# A nanobody against S-adenosylmethionine decarboxylase

The binder covered a helix, neighbouring strands and adjoining loops on an S-adenosylmethionine decarboxylase from a viral metagenome. All structures and binding effects described here came from computation, not measurement.

Target sequence: MSVGKHIILDLYDVNNEILQSINTSTLYIFNDFIDHILKTANIHLLSKNIHFFDFNHENKKIDGAFTALYLLSESHLSIHTWPEKRYIAIDIFTCGNCNVEYIAQRFIDYFEPKNKKLTLLERGKYPK

Starting nanobody (VHH): EVQLVESGGGLVQAGGSLRLSCVASGITLSNYPNAWYRQPPGNERDWVATIIDDDTFYADSVKGRFTVSRDNAKNTLYLQMNSLEPEDTATYYCWDGNYNIWGQGTLVTVSS

Modelled complex:
């Protein structure tokens, strides 16, 4: 029996109008989105930590560059963004009967990527 | 009203095959994740297979034996189960990821 499911989600060519709208002054809008999708999926959020980067690796000021970790009662959700690459990396790991697929689809809908890569893995199954 | 209705379960000998169907009404299955789960007698519900767009993903215990597919014209999700083993005995449930809803289940019994 598996303990959980893990989605590794890569979003390419995201809508940068949406991504770069996420900054310290507008974070509450993104937080409302996260709270809503977790509640709808019956996933309990315990805590979160979000860090914004003011500058990219070329020392240019940039909006929408952040890393976030959401501690869930049964594991985690993580988000890391590269607005200069129009790329978002998302990890969703939770219990095996939890709706990780719903959460992944909500991020796809939200960021409007032109392409994506999704991997779905079982976790906690004893190896043969 | 949104409903998922599974069918195609039954009694089958080990090594045999079954095809399960899940007909959706009130929603369109395309463009959303859909999955099959199963609940063995006296056990927790386990993930079996997921389809997202055209990509399919499988639990390790069923890889190579089970195939999930979707017919958008019929609004139907399928699970083709081959080389069935007694350990595949379970109630099989259809799941829709957009509305997070479950069907009522269809029983599959695999005799040795």
């Amino acid at each position: 029996m598996s303990v959980g499911k893990h989605i590794i989600l890569d979003l390419y060519d995201v809508n940068n109008e949406i991504l770069q709208s996420i900054n310290t002054s507008t974070l509450y809008i993104f937080n409302d989105f996260i709270d809503h999708i977790l509640k709808t999926a019956n996933i309990h959020l315990l805590s979160k930590n979000i860090h914004f980067f003011d500058f990219n690796h070329e020392n240019k000021k940039i909006d929408g560059a952040f890393t976030a970790l959401y501690l869930l009662s049964e594991s985690h959700l993580s988000i890391h963004t590269w607005p200069e690459k129009r790329y978002i990396a998302i990890d969703i790991f939770t219990c095996g009967n939890c709706n990780v697929e719903y959460i992944a689809q909500r991020f796809i809908d939200y960021f409007e990527p032109k392409n994506k890569k999704l991997t779905l893995l079982e976790r906690g199954k004893y190896p043969k | 009203e949104v409903q998922l209705v599974e069918s195609g379960g039954g009694l089958v000998q080990a090594g045999g095959s079954l095809r399960l169907s899940c007909v959706a009404s009130g929603i369109t299955l395309s463009n959303y994740p859909n999955a099959w789960y199963r609940q063995p007698p006296g056990n927790e519900r386990d993930w079996v297979a997921t389809i997202i767009d055209d990509d399919t993903f499988y639990a390790d215990s069923v890889k190579g034996r089970f195939t999930v597919s979707r017919d958008n014209a019929k609004n139907t999700l399928y699970l083709q189960m081959n080389s069935l083993e007694p350990e595949d005995t379970a109630t099989y449930y259809c799941w829709d990821g957009n509305y997070n809803i479950w069907g009522q289940g269809t029983l599959v019994t695999v005799s040795s």

Numbering is sequential along each chain, not by an antibody scheme. Each design was compared with the parent, the best design up to that point, and its swaps were carried forward only where stated.

## CDR1, CDR2 and the interface rim

Putting p.Ile52Arg and p.Asp53Pro into CDR2 made predicted affinity fall sharply. Ile52 had packed against target Leu118, and Asp53 had formed a salt bridge with target Lys116. No reliable complex emerged, perhaps because the swaps removed that bridge while bringing a positive charge near the lysine.

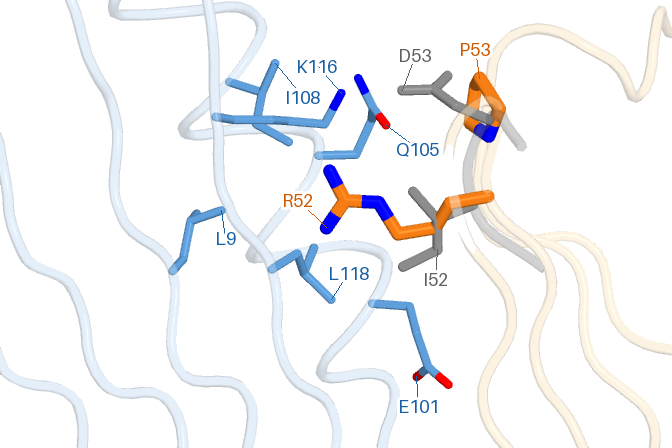
Swaps p.Ile52Arg and p.Asp53Pro overlaid on the parent's pose (old side chains gray, new orange), near target Lys116 and Leu118 (blue). The close-ups each come from a single predicted structure, whose polar contacts are dashed; only those that persist from model to model count as bonds in the text.

With p.Pro33Arg in CDR1 and p.Asp55Phe in CDR2, the design ended up a far weaker predicted binder, without a dependable pose. Pro33 had rested on target Glu101 and Gln105, while Asp55 had no lasting contact. Arginine may have been too long to fit against the helix.

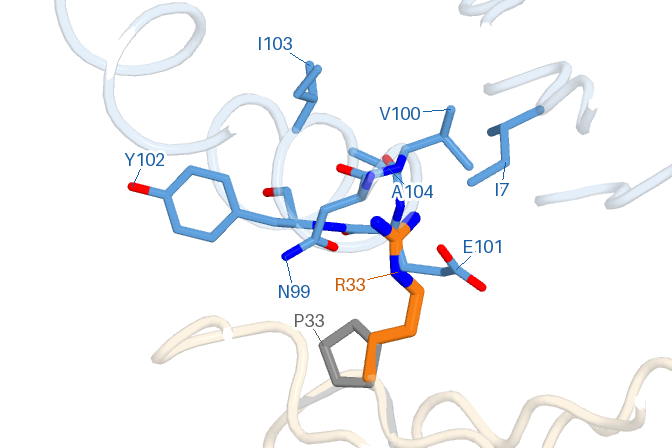
Swap p.Pro33Arg on the parent's pose, near target Glu101 and Ala104.

Following p.Tyr32Leu and p.Pro33Asp, the nanobody was expected to bind much more weakly and could not be placed with confidence. Both original residues had touched target Gln105. Aspartate would also sit near target Glu101, where like charges might repel.

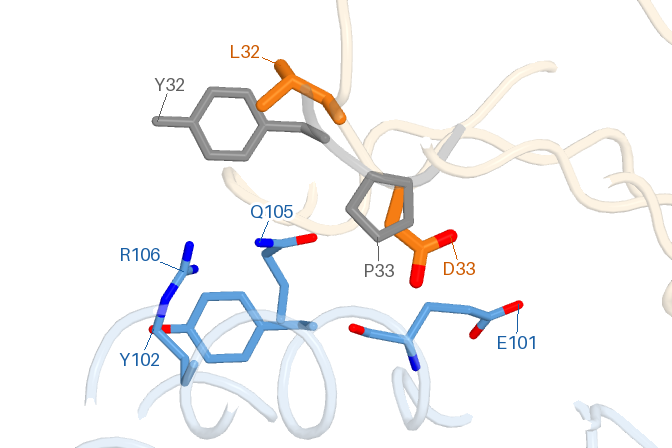
Swaps p.Tyr32Leu and p.Pro33Asp on the parent's pose, beside target Glu101 and Gln105.

The design carrying p.Asn31Gly in CDR1 and p.Tyr99Glu in CDR3 was a better predicted binder and became the parent. Direct contacts did not explain this: binder position 31 still only grazed target Gln105, and binder position 99 still had no steady partner. Elsewhere, binder Trp95 and Asn100 gained packing on target Tyr102, and the hydrogen bond to target Asn99 passed from binder Asn100 to Tyr37.

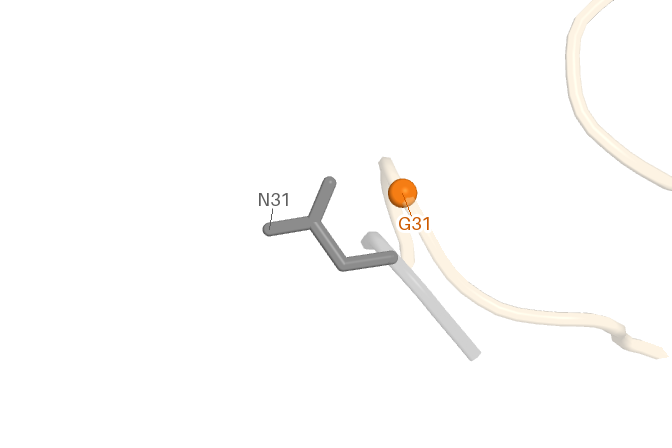
Swap p.Asn31Gly, with no target residue near enough to draw.

The effect of p.Tyr32His and p.Ala59Asn was a large drop in predicted affinity. Tyr32 had leaned on target Gln105, and Ala59 in CDR2 had brushed target Glu122. The smaller, more polar histidine may have packed less well, but the pose was too uncertain to tell.

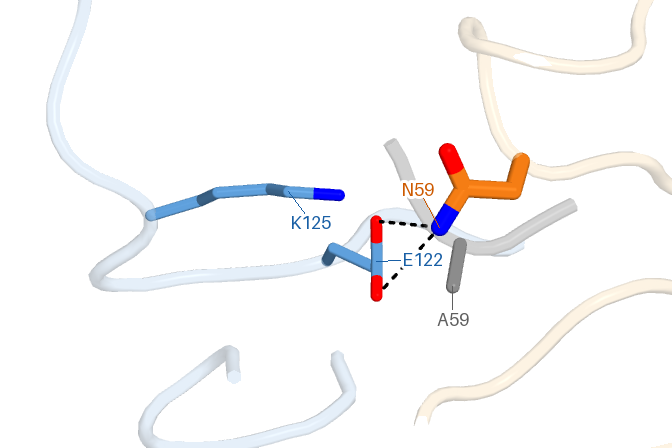
Swap p.Ala59Asn beside target Glu122 and Lys125.

## Between the target's helix and strand

The binder with p.Pro33Leu and p.Ile52Phe was a far stronger predicted hit, and both swaps were kept. Leu33 retained proline's contacts with target Glu101 and Gln105, reached target Ala104 and Leu118, and added a backbone hydrogen bond to Gln105. Phe52 stayed on target Leu118 and extended to Ile108 and Lys116. Together, the larger hydrophobic side chains probably filled the space between helix and strand more completely. In the framework, Tyr37 moved its hydrogen bond from target Asn99 to Glu101, and binder Glu44 gained one to target Asn97.

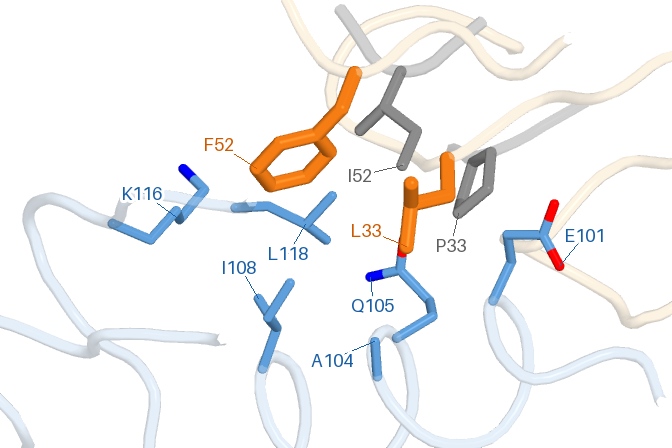
Swaps p.Pro33Leu and p.Ile52Phe among target Ala104, Gln105, Ile108, Lys116 and Leu118.

When p.Thr50His and p.Phe57Leu went into CDR2, predicted affinity fell steeply and no trustworthy pose remained. Thr50 had hydrogen-bonded to target Glu101 and packed against Leu120, while Phe57 had lain along target Leu118, Thr119 and Leu120. Histidine may have crowded the threonine's site, and leucine may have covered less of the strand.

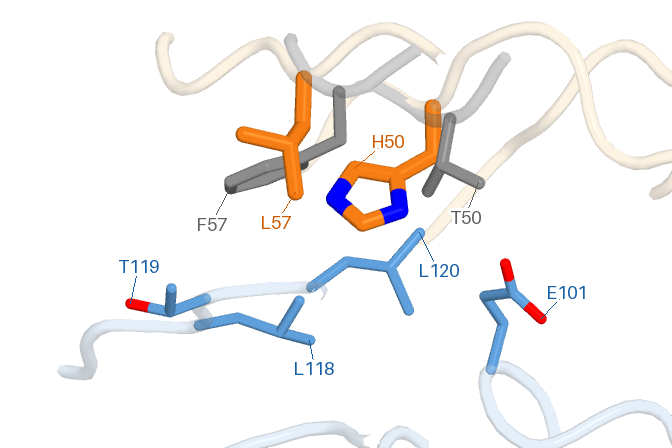
Swaps p.Thr50His and p.Phe57Leu with target Glu101, Leu118, Thr119 and Leu120.

Swapping in p.Leu33Pro and p.Asp55Glu left a weaker predicted binder. Proline gave up target Ala104, Leu118 and the backbone bond to Gln105, while Glu55 only skimmed target Leu118. Binder Phe52 was still present, which suggested that leucine had contributed to the earlier gain.

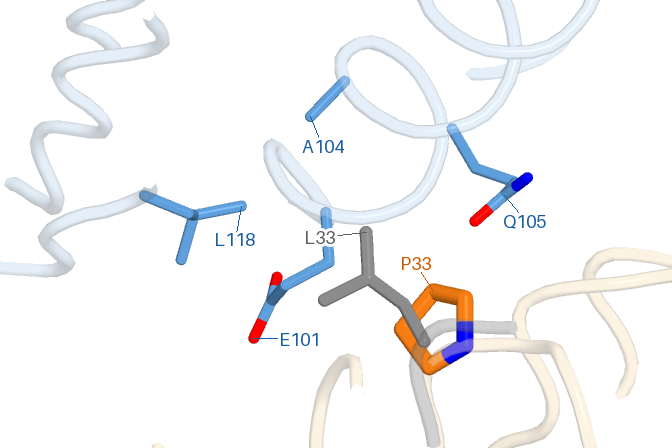
Swap p.Leu33Pro facing target Glu101, Ala104, Gln105 and Leu118.

## CDR3 and its neighbouring loops

After p.Asp53Gly and p.Trp95Phe, the nanobody was modelled to bind more weakly. Asp53 by then only grazed target Lys116, and glycine lost that touch. In CDR3, Phe95 kept target Asn99 and Glu101 but missed Tyr102, probably because its ring was smaller. Binder Trp47 also lost a hydrogen bond to target Glu101, and new bonds to target Arg106 and Asn99 did not compensate.

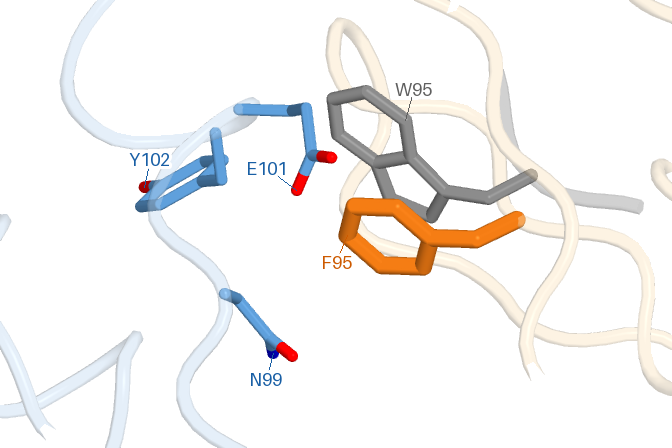
Swap p.Trp95Phe beside target Asn99, Glu101 and Tyr102.

The p.Leu33Ala and p.Phe57Leu design was a much worse predicted binder than the parent, with no convincing placement. Both swaps shrank side chains that had met target Leu118, plausibly leaving that hydrophobic patch poorly covered.

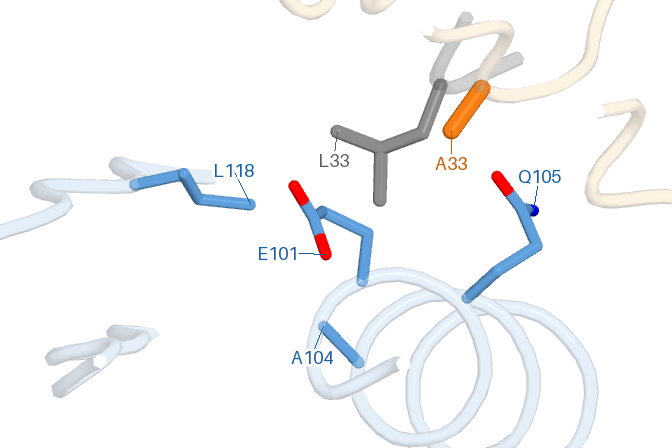
Swap p.Leu33Ala with target Glu101, Ala104, Gln105 and Leu118.

Together, p.Tyr32Arg and p.Asn98Leu greatly lowered predicted affinity. Arg32 scarcely reached target Gln105, on which tyrosine had packed. Leu98 in CDR3 settled against that glutamine, whereas asparagine had lightly touched target Arg106. Binder Tyr37 and Thr50 both lost packing on target Glu101, suggesting that the disturbance spread across the interface.

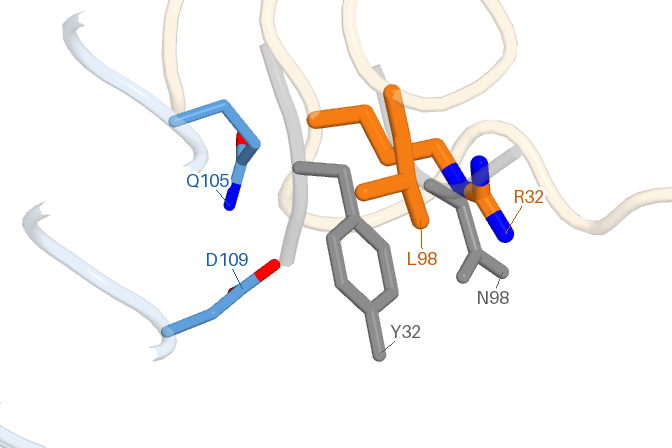
Swaps p.Tyr32Arg and p.Asn98Leu near target Gln105 and Asp109.

The binder with p.Phe57Tyr and p.Gly97Gln was a weaker predicted hit and adopted a different pose. Tyr57 lay on target Tyr102, Gln105 and Arg106, away from the strand that phenylalanine had covered. Gly97's backbone bond to target Arg106 gave way to bonds from Gln97 to the backbone of target Thr40 and Ala41. With the whole binder shifted, neither swap's role was clear.

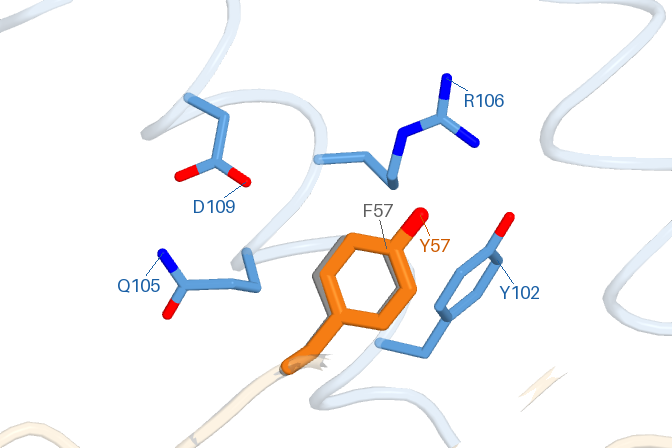
Swap p.Phe57Tyr, with the parent laid onto the new pose, near target Tyr102, Gln105 and Arg106.

Introducing p.Tyr32Ser and p.Trp95Arg reduced predicted affinity. Ser32 still touched target Gln105, but Arg95 kept only target Asn99, losing Glu101 and Tyr102. Arginine formed no salt bridge with the glutamate, so a broad ring seemed to suit this site better than an opposite charge.

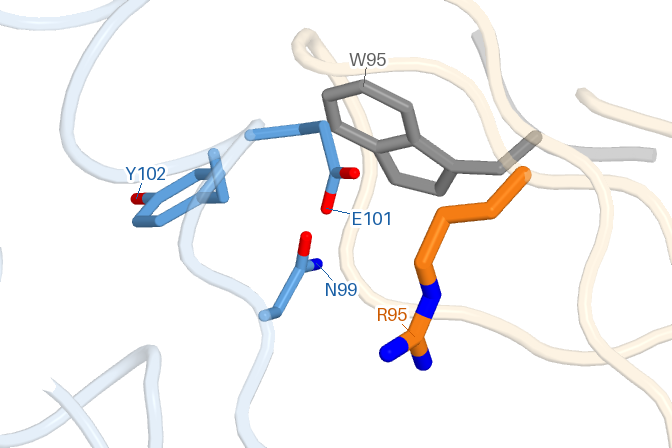
Swap p.Trp95Arg with target Asn99, Glu101 and Tyr102.

## Along the helix and its flank

With p.Leu33Tyr and p.Phe52Trp swapped in, the design became a far weaker predicted binder and had no reliable pose. Leu33 and Phe52 had shared target Leu118 and reached Ala104 and Ile108, respectively. Enlarging both probably overfilled that space.

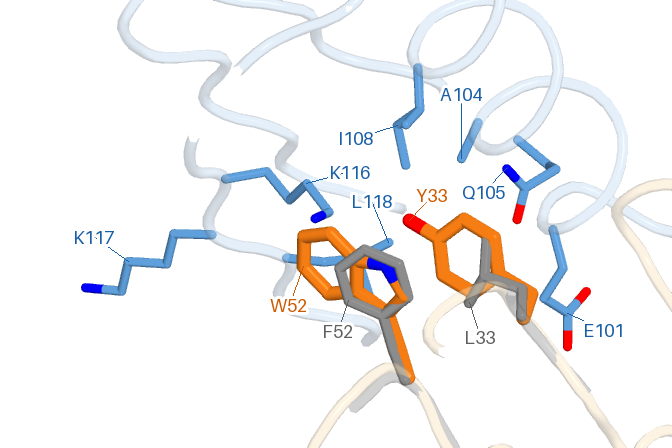
Swaps p.Leu33Tyr and p.Phe52Trp on the parent's pose, among target Ala104, Ile108 and Leu118.

Following p.Phe52Leu and p.Gly97Asn, computed binding was much weaker and the placement uncertain. Leucine may not have spanned target Ile108, Lys116 and Leu118 as the ring had. Adding a side chain to binder Gly97 could also have upset its backbone bond to target Arg106.

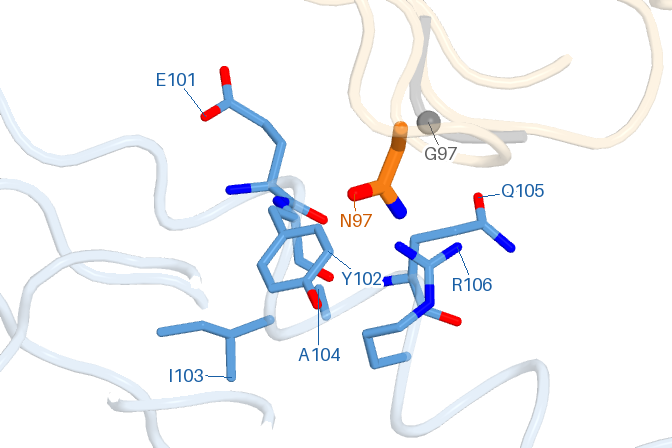
Swap p.Gly97Asn on the parent's pose, near target Tyr102, Gln105 and Arg106.

The CDR1 design with p.Tyr32Asn and p.Ala35Asn was predicted to be a far worse binder. Asn32 kept its packing on target Gln105 and added a hydrogen bond. Asn35 pressed against target Glu101, which alanine had hardly reached, while binder Leu33 and Thr50 lost their contacts with that glutamate. The extra bulk may have displaced more useful interactions.

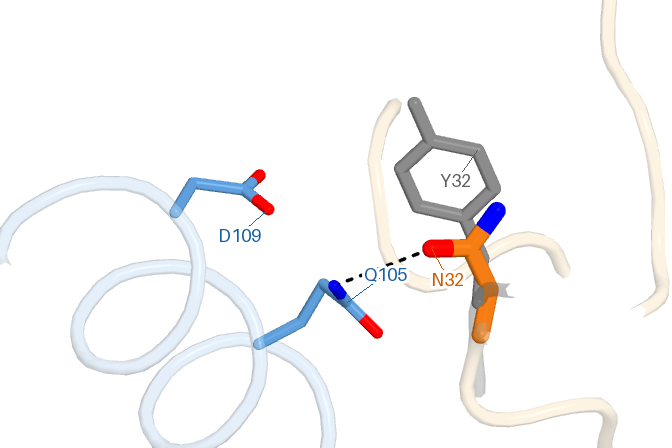
Swap p.Tyr32Asn beside target Gln105 and Asp109.

Pairing p.Thr50Asn with p.Asn98Ile cut predicted affinity severely and left no credible complex. Asn98 had made only glancing contact with target Arg106, so disturbing Thr50's fit against target Glu101 and Leu120 seemed the likelier cause.

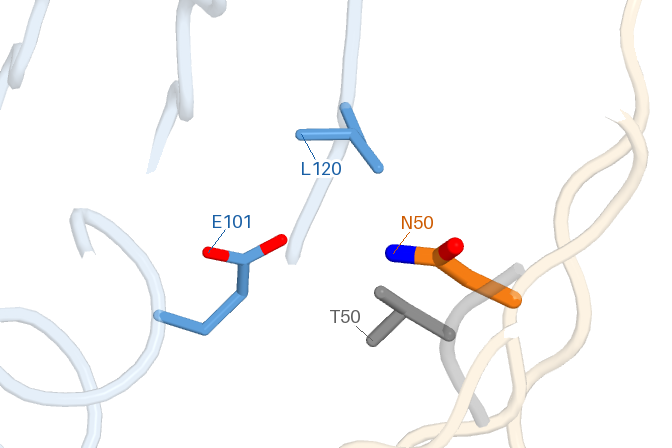
Swap p.Thr50Asn with target Glu101 and Leu120.

The binder with p.Ala59Pro and p.Asn100Phe was a stronger predicted hit and became the parent. Pro59, like alanine, only brushed target Glu122. In CDR3, Asn100 had packed on target Tyr102 alone, whereas Phe100 also covered target Gln105 and Arg106. This wider contact with the helix plausibly outweighed the loss of Gly97's backbone bond to target Arg106 and Trp47's packing on target Glu122.

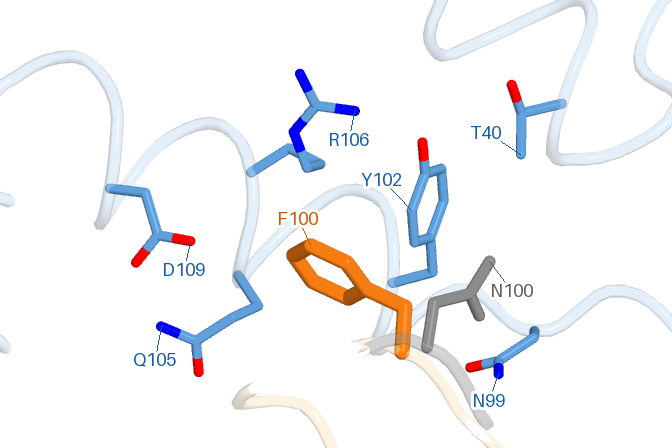
Swap p.Asn100Phe near target Tyr102, Gln105 and Arg106.

When p.Leu33Pro and p.Pro59Ala were put into this parent, predicted affinity fell. Pro33 touched only target Gln105, giving up Glu101, Ala104, Leu118 and the backbone bond. Binder position 59 stayed marginal either way, so the contacts again pointed to the loss of leucine.

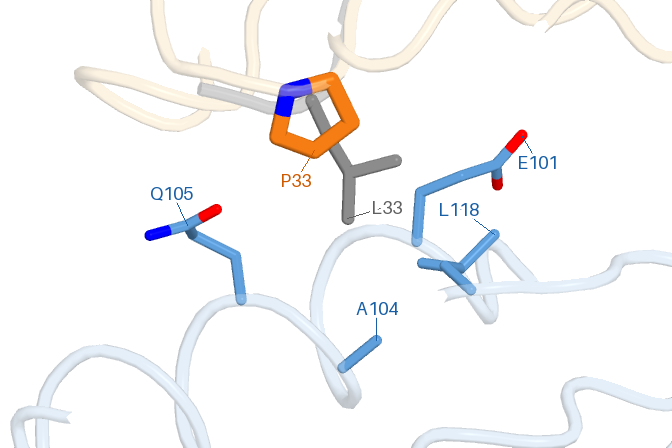
Swap p.Leu33Pro beside target Glu101, Ala104, Gln105 and Leu118.

## The whole interface

The best design overall carried p.Asn31Gly, p.Pro33Leu, p.Ile52Phe, p.Ala59Pro, p.Tyr99Glu and p.Asn100Phe. It had a confidently modelled interface and was predicted to bind far better than the starting nanobody.

Final sequence: EVQLVESGGGLVQAGGSLRLSCVASGITLSGYLNAWYRQPPGNERDWVATIFDDDTFYPDSVKGRFTVSRDNAKNTLYLQMNSLEPEDTATYYCWDGNEFIWGQGTLVTVSS

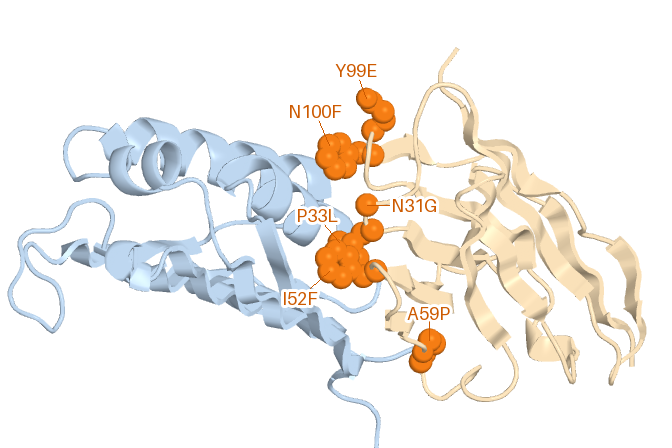
The final complex, with the target pale blue, the binder pale orange and side chains changed from the start as orange spheres.

Because swaps came in pairs, preferences at single positions remained inferences. The predictions favored well-fitted hydrophobic side chains: binder Leu33 and Phe52 over target Ala104, Ile108 and Leu118, and binder Phe57 along the strand. They also favored aromatic rings against the helix, with binder Tyr32 on target Gln105 and binder Trp95 and Phe100 around target Tyr102. Target Glu101 was the polar centre, hydrogen-bonded by binder Thr50 and by framework Tyr37 and Trp47, two residues that were never swapped.

The predictions disfavored designs with a charged, shorter or much bulkier residue at binder position 33, smaller replacements for the contacting rings, tryptophan at 52, or larger side chains at 35, 50 and 97. Extra hydrogen bonds at the rim did not make up for lost packing, and the favored designs covered both helix and strand while leaving the network around target Glu101 intact.